Scientist: The target is a bacterial FAS1-like dehydratase domain-containing protein.

Target sequence: MDELTFSEEVKGKWGEWIEEDFCSKDVERFLLAIREENIDEYIKNKIIPPTFFTCFRKGRPDHGVKGFRTFLHAEQEYEFFSFPDYGERIRYRTRVADIYEKVSKRTGRKMVFVVFETEYYSVRDGRLLCIAKATLVFM

Starting minibinder: GKSLIVIFPRPKKESEDSHIKLFDRALKELARANGYKFVRVEPGTKITFNLTIDEKGDDVIEVTVD

This is the structural model for those sequences.
Amino acid sequence: MDELTFSEEVKGKWGEWIEEDFCSKDVERFLLAIREENIDEYIKNKIIPPTFFTCFRKGRPDHGVKGFRTFLHAEQEYEFFSFPDYGERIRYRTRVADIYEKVSKRTGRKMVFVVFETEYYSVRDGRLLCIAKATLVFM
Amino acid sequence: GKSLIVIFPRPKKESEDSHIKLFDRALKELARANGYKFVRVEPGTKITFNLTIDEKGDDVIEVTVD
């Protein structure tokens, strides 16, 4: 008997700061993983694919949801302020920005929503790069 | 803002990584519909992806760029 449970105590608490760099090979690997057909154009022009920020996922705090069988990535939001250069060192941190439950109108099943918010900055000059929000729905 | 709804067969593997692949495919379709060959966004842009499951079990993705 697995009951879907959560606590609001996780809400708002930032995880640790993480610093990482990346190179063109990291971007290429990401583009391959998402099955991009124009990889050479991205690499040649040093274009950062907008969803590449999602590769930086270390340090996520534990969301604490228990008793779920599966989850869905129901929403992803990016707000872009700048893009890193290839090889630039990035620092970021993540929090559970929101956690709440709803009952599905279609199925009557309880669902728990977790919103992870990540802020990404350049180590080089401190500029804000991106604010990303991932909404996972546990059920 | 511009938006598009794209429907994909359910992925074989449920993960954030598999969902991101579908989000990228939907974004590329929106870009092409607006005359772009590659996805480039400018500072100040906001991109939102929403994923739901339809009656057939397919992933329905709405991508919005503001």

Colleague: All structures and binding effects discussed here are predicted by computation, not measured experimentally.

Scientist: The first candidate puts asparagine in place of the binder's Ser15, and leucine in place of both Lys21 and Phe49. What happens?

Colleague: Ser15 and Lys21 only graze the target, while Phe49, on the binder's second strand, lies against target Thr51, Gln76 and Tyr78. The candidate ranks worse and is dropped. Leu21 reaches target Ile34, but Leu49 loses the packing against Thr51 and Gln76. The missing ring may matter, though the changes aren't separated.

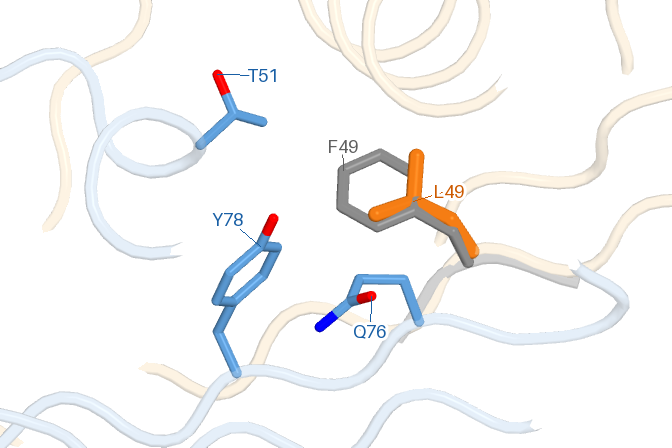
Leucine (orange) in place of Phe49 (gray), with target Thr51, Gln76 and Tyr78 in blue. The close-ups each come from a single predicted structure, whose polar contacts are dashed; the text goes by what most predictions agree on, which may be fewer bonds.

Scientist: What about serine in place of Lys13?

Colleague: That loop lysine has no lasting target contact. Predicted affinity decreases sharply. Serine makes none either, yet the binder sits differently, which the contacts don't explain.

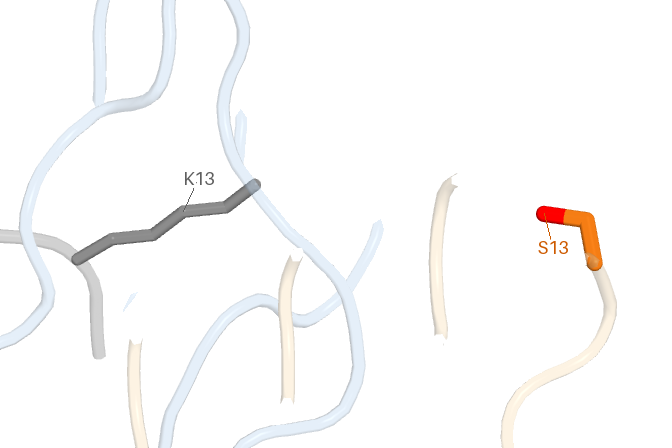
Serine in place of Lys13, with the old binder overlaid on the new pose.

Scientist: And histidine in place of Ile47?

Colleague: Ile47, on the second strand, pairs its backbone with target Tyr78 and rests against Phe80. This ranks far lower. The binder shifts and histidine has no stable contact, perhaps because a polar ring suits this hydrophobic spot poorly.

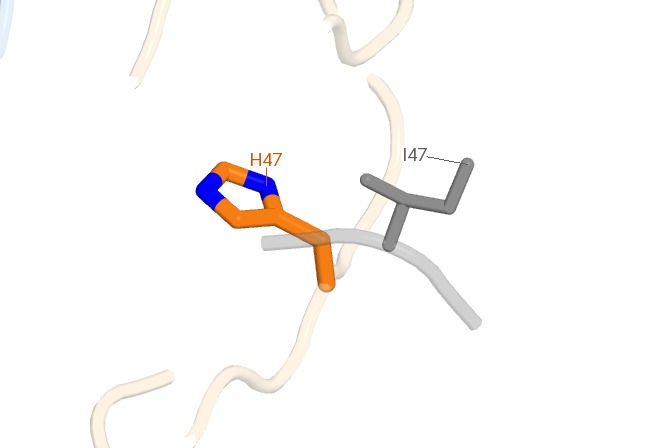
Histidine in place of Ile47, with the old binder overlaid on the new pose.

Scientist: Suppose we put leucine in place of Ile47, histidine in place of Val41 and aspartate in place of Glu42?

Colleague: In the binder's loop, Val41 touches target Pro50, Phe80 and Phe83, and Glu42 skims Phe80. Predicted binding is essentially unchanged, so the starting design stays. His41 loses Phe83, while Leu47 keeps the backbone pairing and meets Tyr78 and Phe80. Leucine seems an adequate hydrophobic substitute in this combination.

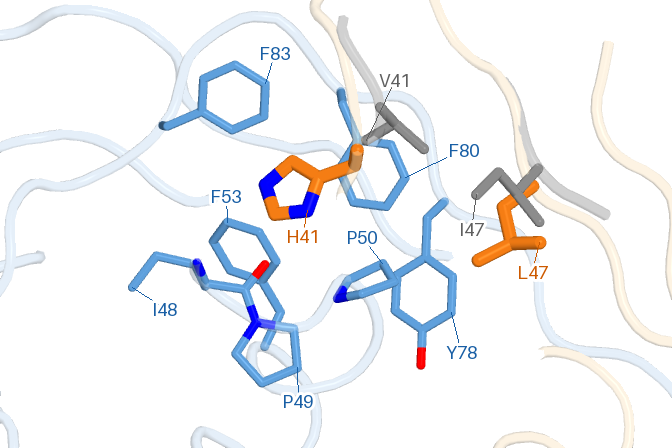
Leucine in place of Ile47 and histidine in place of Val41, near target Pro50, Tyr78, Phe80 and Phe83.

Scientist: How does valine in place of Phe38 fare?

Colleague: This loop phenylalanine leans on target Glu41 and Tyr42. The candidate ranks better and becomes the running best. Valine touches the same residues, so the contacts offer no clear reason.

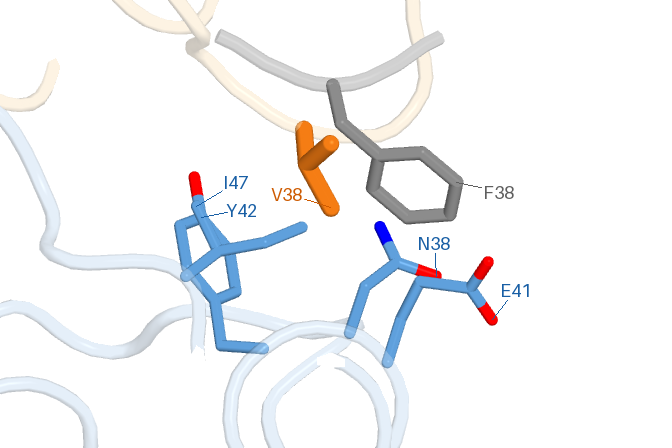
Valine in place of Phe38, with target Asn38, Glu41, Tyr42 and Ile47.

Scientist: What does leucine in place of Lys21 do alone?

Colleague: In the running best, this helix lysine touches target Ala33. The ranking holds about level, and lysine stays. Leucine meets target Ile34 instead, while binder Lys28 loses hydrogen bonds to the target backbone, possibly offsetting any gain.

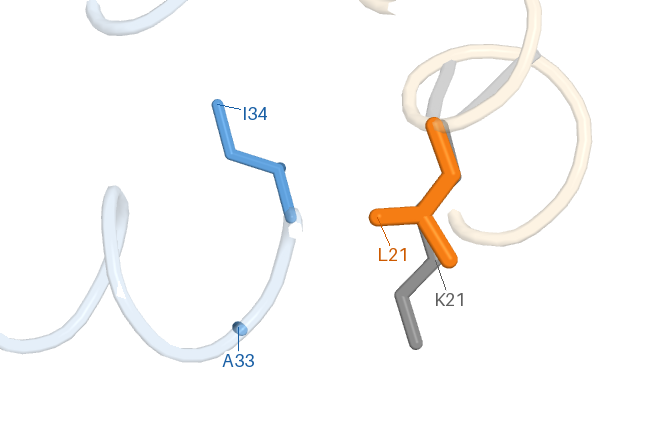
Leucine in place of Lys21, beside target Ala33 and Ile34.

Scientist: And valine in place of Phe49?

Colleague: The ring covers target Thr51, Gln76 and Tyr78. This change is expected to hurt. Valine keeps the backbone bond to Gln76 but loses the packing. Together with the earlier leucine, that suggests this site needs a large side chain.

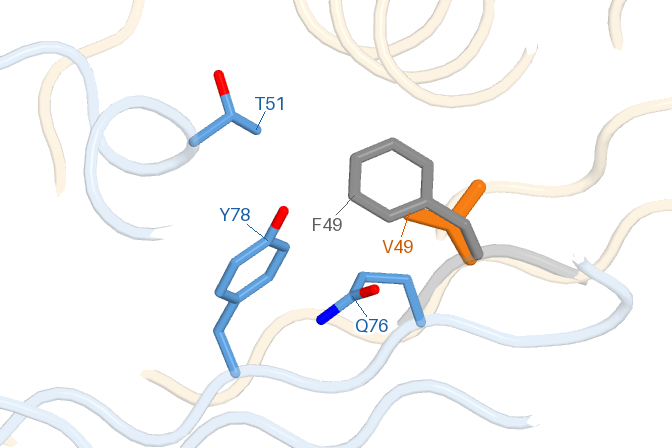
Valine in place of Phe49, with target Thr51, Gln76 and Tyr78.

Scientist: What about isoleucine in place of Leu27?

Colleague: From the helix, Leu27 just brushes target Pro50 and Thr51. Predicted binding is reduced. Isoleucine holds no contact; branching nearer the backbone may fit less well here.

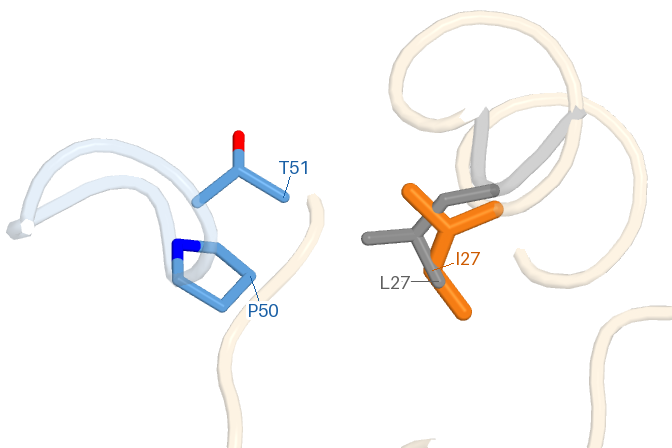
Isoleucine in place of Leu27, near target Pro50 and Thr51.

Scientist: How about serine in place of Ile47?

Colleague: Ile47 now nestles against target Pro50 and Phe80, still paired with Tyr78. The candidate ranks far worse, and the binder can't be placed reliably. A small polar group probably leaves that hydrophobic patch unfilled.

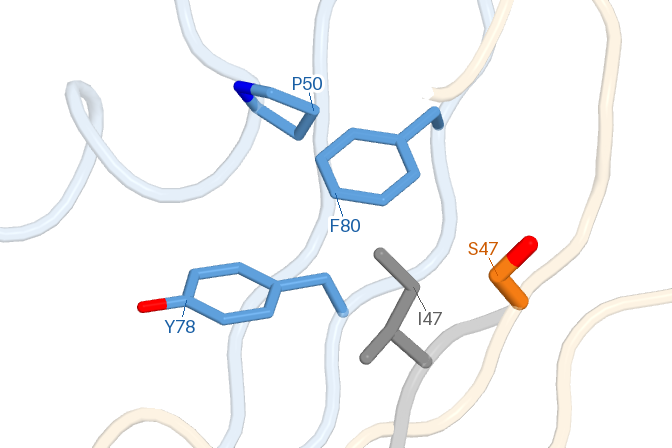
Serine in place of Ile47, with target Pro50, Tyr78 and Phe80.

Scientist: And valine in place of Ile47?

Colleague: That trims a carbon from the side chain touching target Pro50 and Phe80. Predicted affinity decreases greatly. The backbone bond survives but the packing disappears, so reach appears to matter as well as hydrophobicity.

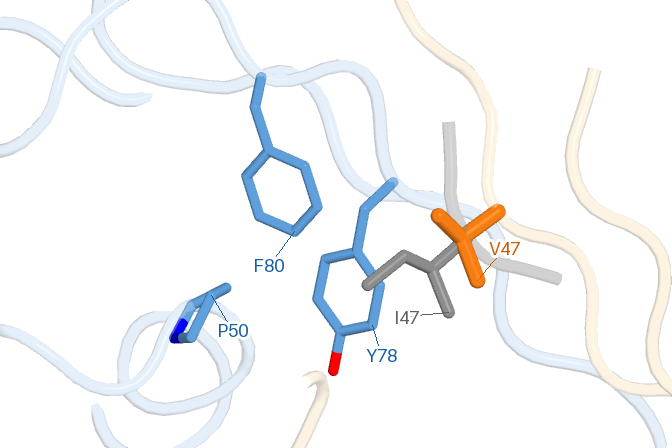
Valine in place of Ile47, with target Pro50, Tyr78 and Phe80.

Scientist: What comes of glutamine in place of Asp24?

Colleague: This helix aspartate touches target Ile34 and Thr51, hydrogen-bonding to the latter. Predicted binding is improved, and the change joins the running best. Glutamine keeps those contacts, reaches target Phe30 and Pro49, and bonds to Thr51's backbone too. A longer, neutral side chain that can donate hydrogen bonds likely suits this largely nonpolar spot.

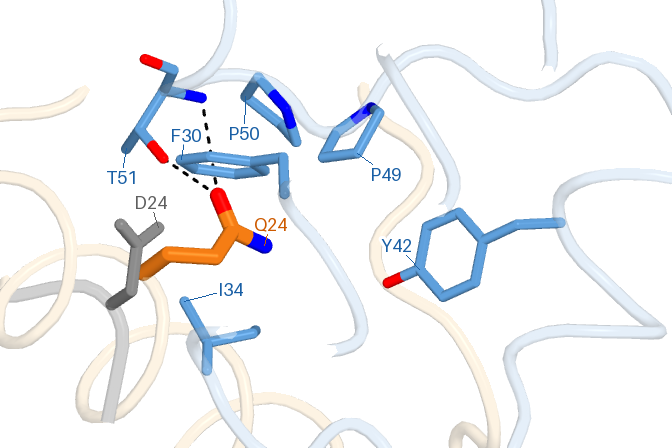
Glutamine in place of Asp24, among target Phe30, Ile34, Pro49 and Thr51.

Scientist: What about tyrosine in place of Phe23, isoleucine in place of Arg40 and tryptophan in place of Leu51?

Colleague: Phe23 meets target His73 and Gln76, Arg40 meets the target's Ile47, and Leu51 meets target Leu72 and Ala74. The combination ranks much lower. Tyr23 adds a hydrogen bond to His73's backbone and Ile40 keeps its neighbor, but binder positions 51 and 53 both lose Leu72. Tryptophan may crowd the strand's end, though no single change can be blamed.

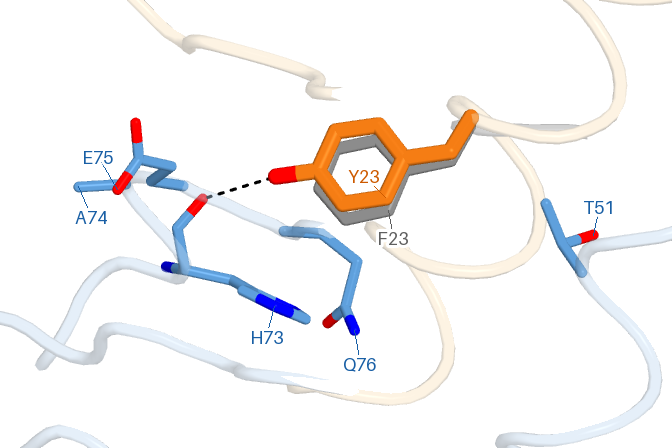
Tyrosine in place of Phe23, near target His73, Ala74 and Gln76.

Scientist: And phenylalanine in place of His19, histidine in place of Lys46 and tyrosine in place of Asp59?

Colleague: His19, in the helix, touches target His73. On the strands, Lys46 grazes target Tyr78 and Glu79, and Asp59 has no regular partner. Predicted affinity increases, so all three carry forward. Phe19 spans target Phe71, Leu72 and His73, His46 settles against Glu79, and Tyr59 reaches Leu72. The added packing plausibly helps, but the credit belongs to the set.

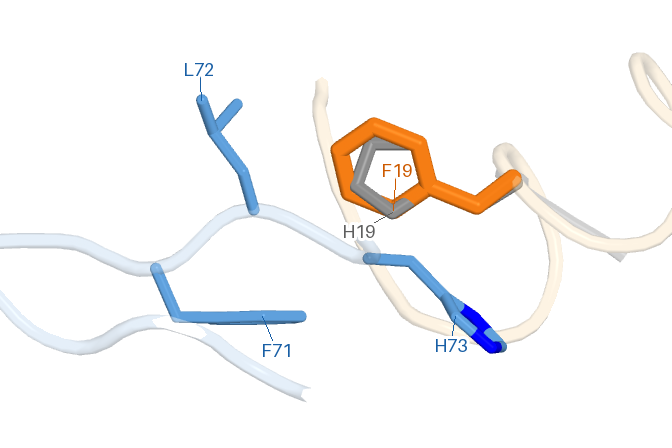
Phenylalanine in place of His19, with target Phe71, Leu72 and His73.

Scientist: What if threonine goes in place of Phe19?

Colleague: That removes the ring lying along target Phe71 through His73. The candidate ranks about the same, and Phe19 stays. Threonine retains only His73, which binder Glu16 and Ile20 now also touch, perhaps compensating.

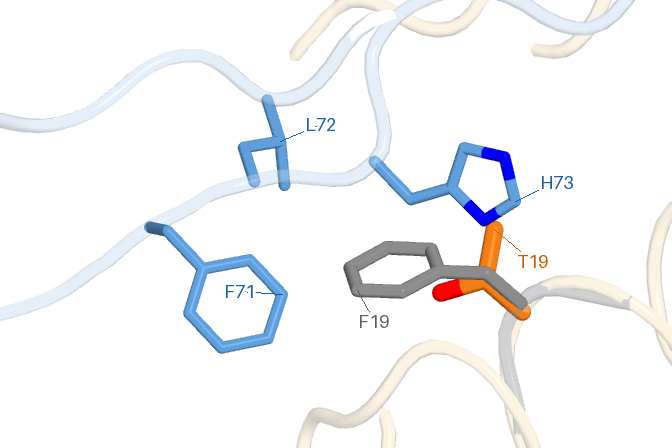
Threonine in place of Phe19, with target Phe71, Leu72 and His73.

Scientist: How about tyrosine in place of Lys28, phenylalanine in place of Val38 and glutamate in place of Ile47?

Colleague: Lys28 forms salt bridges from the helix to target Glu36 and Glu37. Val38 touches target Glu41 and Tyr42, and Ile47 sits against target Pro50, Tyr78 and Phe80. Predicted binding is greatly reduced. Both new rings gain contacts, but the salt bridges vanish and Glu47 keeps only its backbone bond. Charge in that hydrophobic patch is a likely cause, though the other changes may contribute.

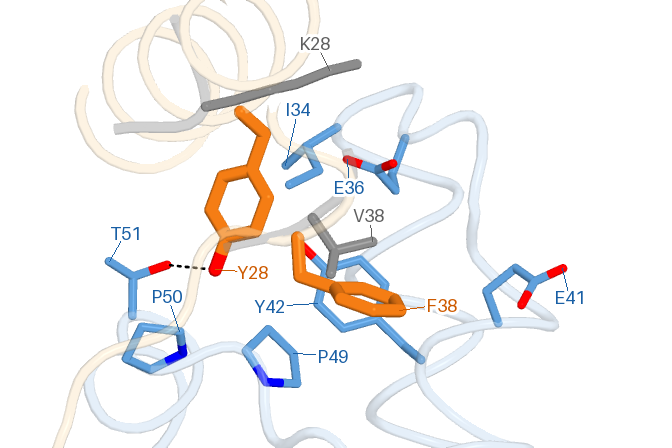
Tyrosine in place of Lys28 and phenylalanine in place of Val38, near target Ile34, Glu36, Glu41 and Tyr42.

Scientist: And phenylalanine in place of Ile20?

Colleague: This helix isoleucine fits against target Phe30, Thr51 and Thr54. The change is expected to hurt. The ring keeps Thr54 but trades the others for target Arg57, His73 and Gln76, suggesting it is too bulky for the original niche.

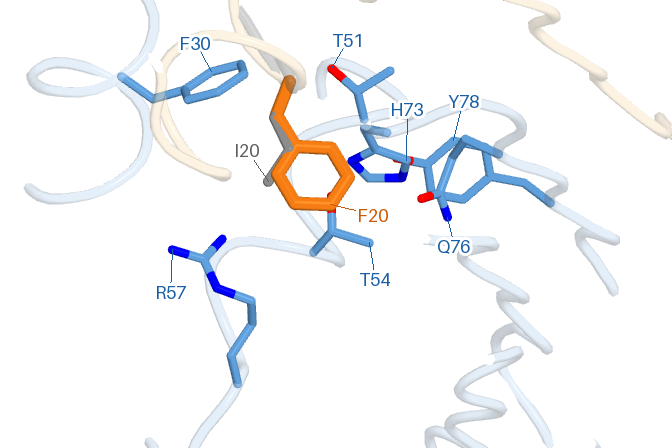
Phenylalanine in place of Ile20, among target Phe30, Thr51, Thr54, Arg57, His73 and Gln76.

Scientist: What about alanine in place of Phe19?

Colleague: Phe19 still contacts target Phe71, Leu72 and His73. Predicted affinity hardly moves, so the running best stands. Alanine keeps only His73, while other binder residues pick up His73 and Leu72. As with threonine, the ring appears dispensable.

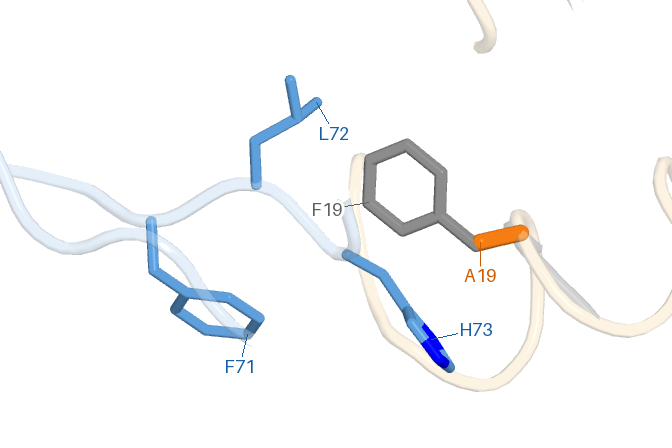
Alanine in place of Phe19, with target Phe71, Leu72 and His73.

Scientist: Which design ranks highest overall?

Colleague: The one carrying Phe19, Gln24, Val38, His46 and Tyr59. It ranks far better than the start, and its interface is predicted with confidence.

Its sequence: GKSLIVIFPRPKKESEDSFIKLFQRALKELARANGYKVVRVEPGTHITFNLTIDEKGDYVIEVTVD

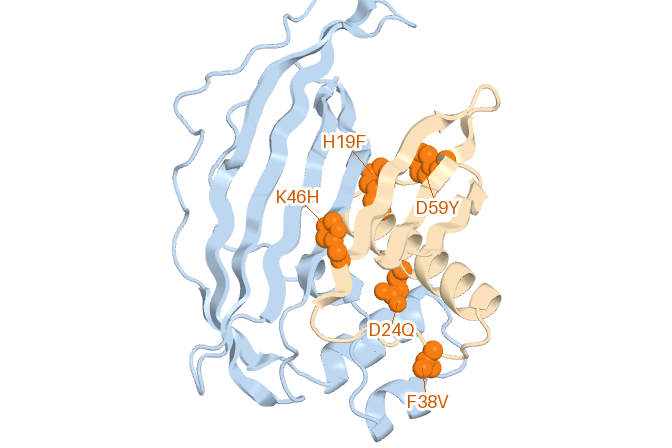
The final complex, with the target pale blue, the binder pale orange and side chains that differ from the start as orange spheres.

Scientist: So what does this target want from a binder?

Colleague: The predictions favor a strand paired with the backbone of target Ala74, Gln76, Tyr78 and Phe80. That strand does best with isoleucine, or possibly leucine, at binder position 47 and a large ring at 49. In the binder's helix, they favor Ile20, Leu27 and a neutral hydrogen-bonding glutamine at 24, with valine over phenylalanine at loop position 38. The best model also has salt bridges from binder Glu16 and Asp17 to target arginines, and from binder Lys28 to target glutamates.

Binder positions 19 and 21 look tolerant. The predictions disfavor short or polar side chains at 47, smaller ones at 49, a bulky ring at 20 and, for unclear reasons, serine at 13.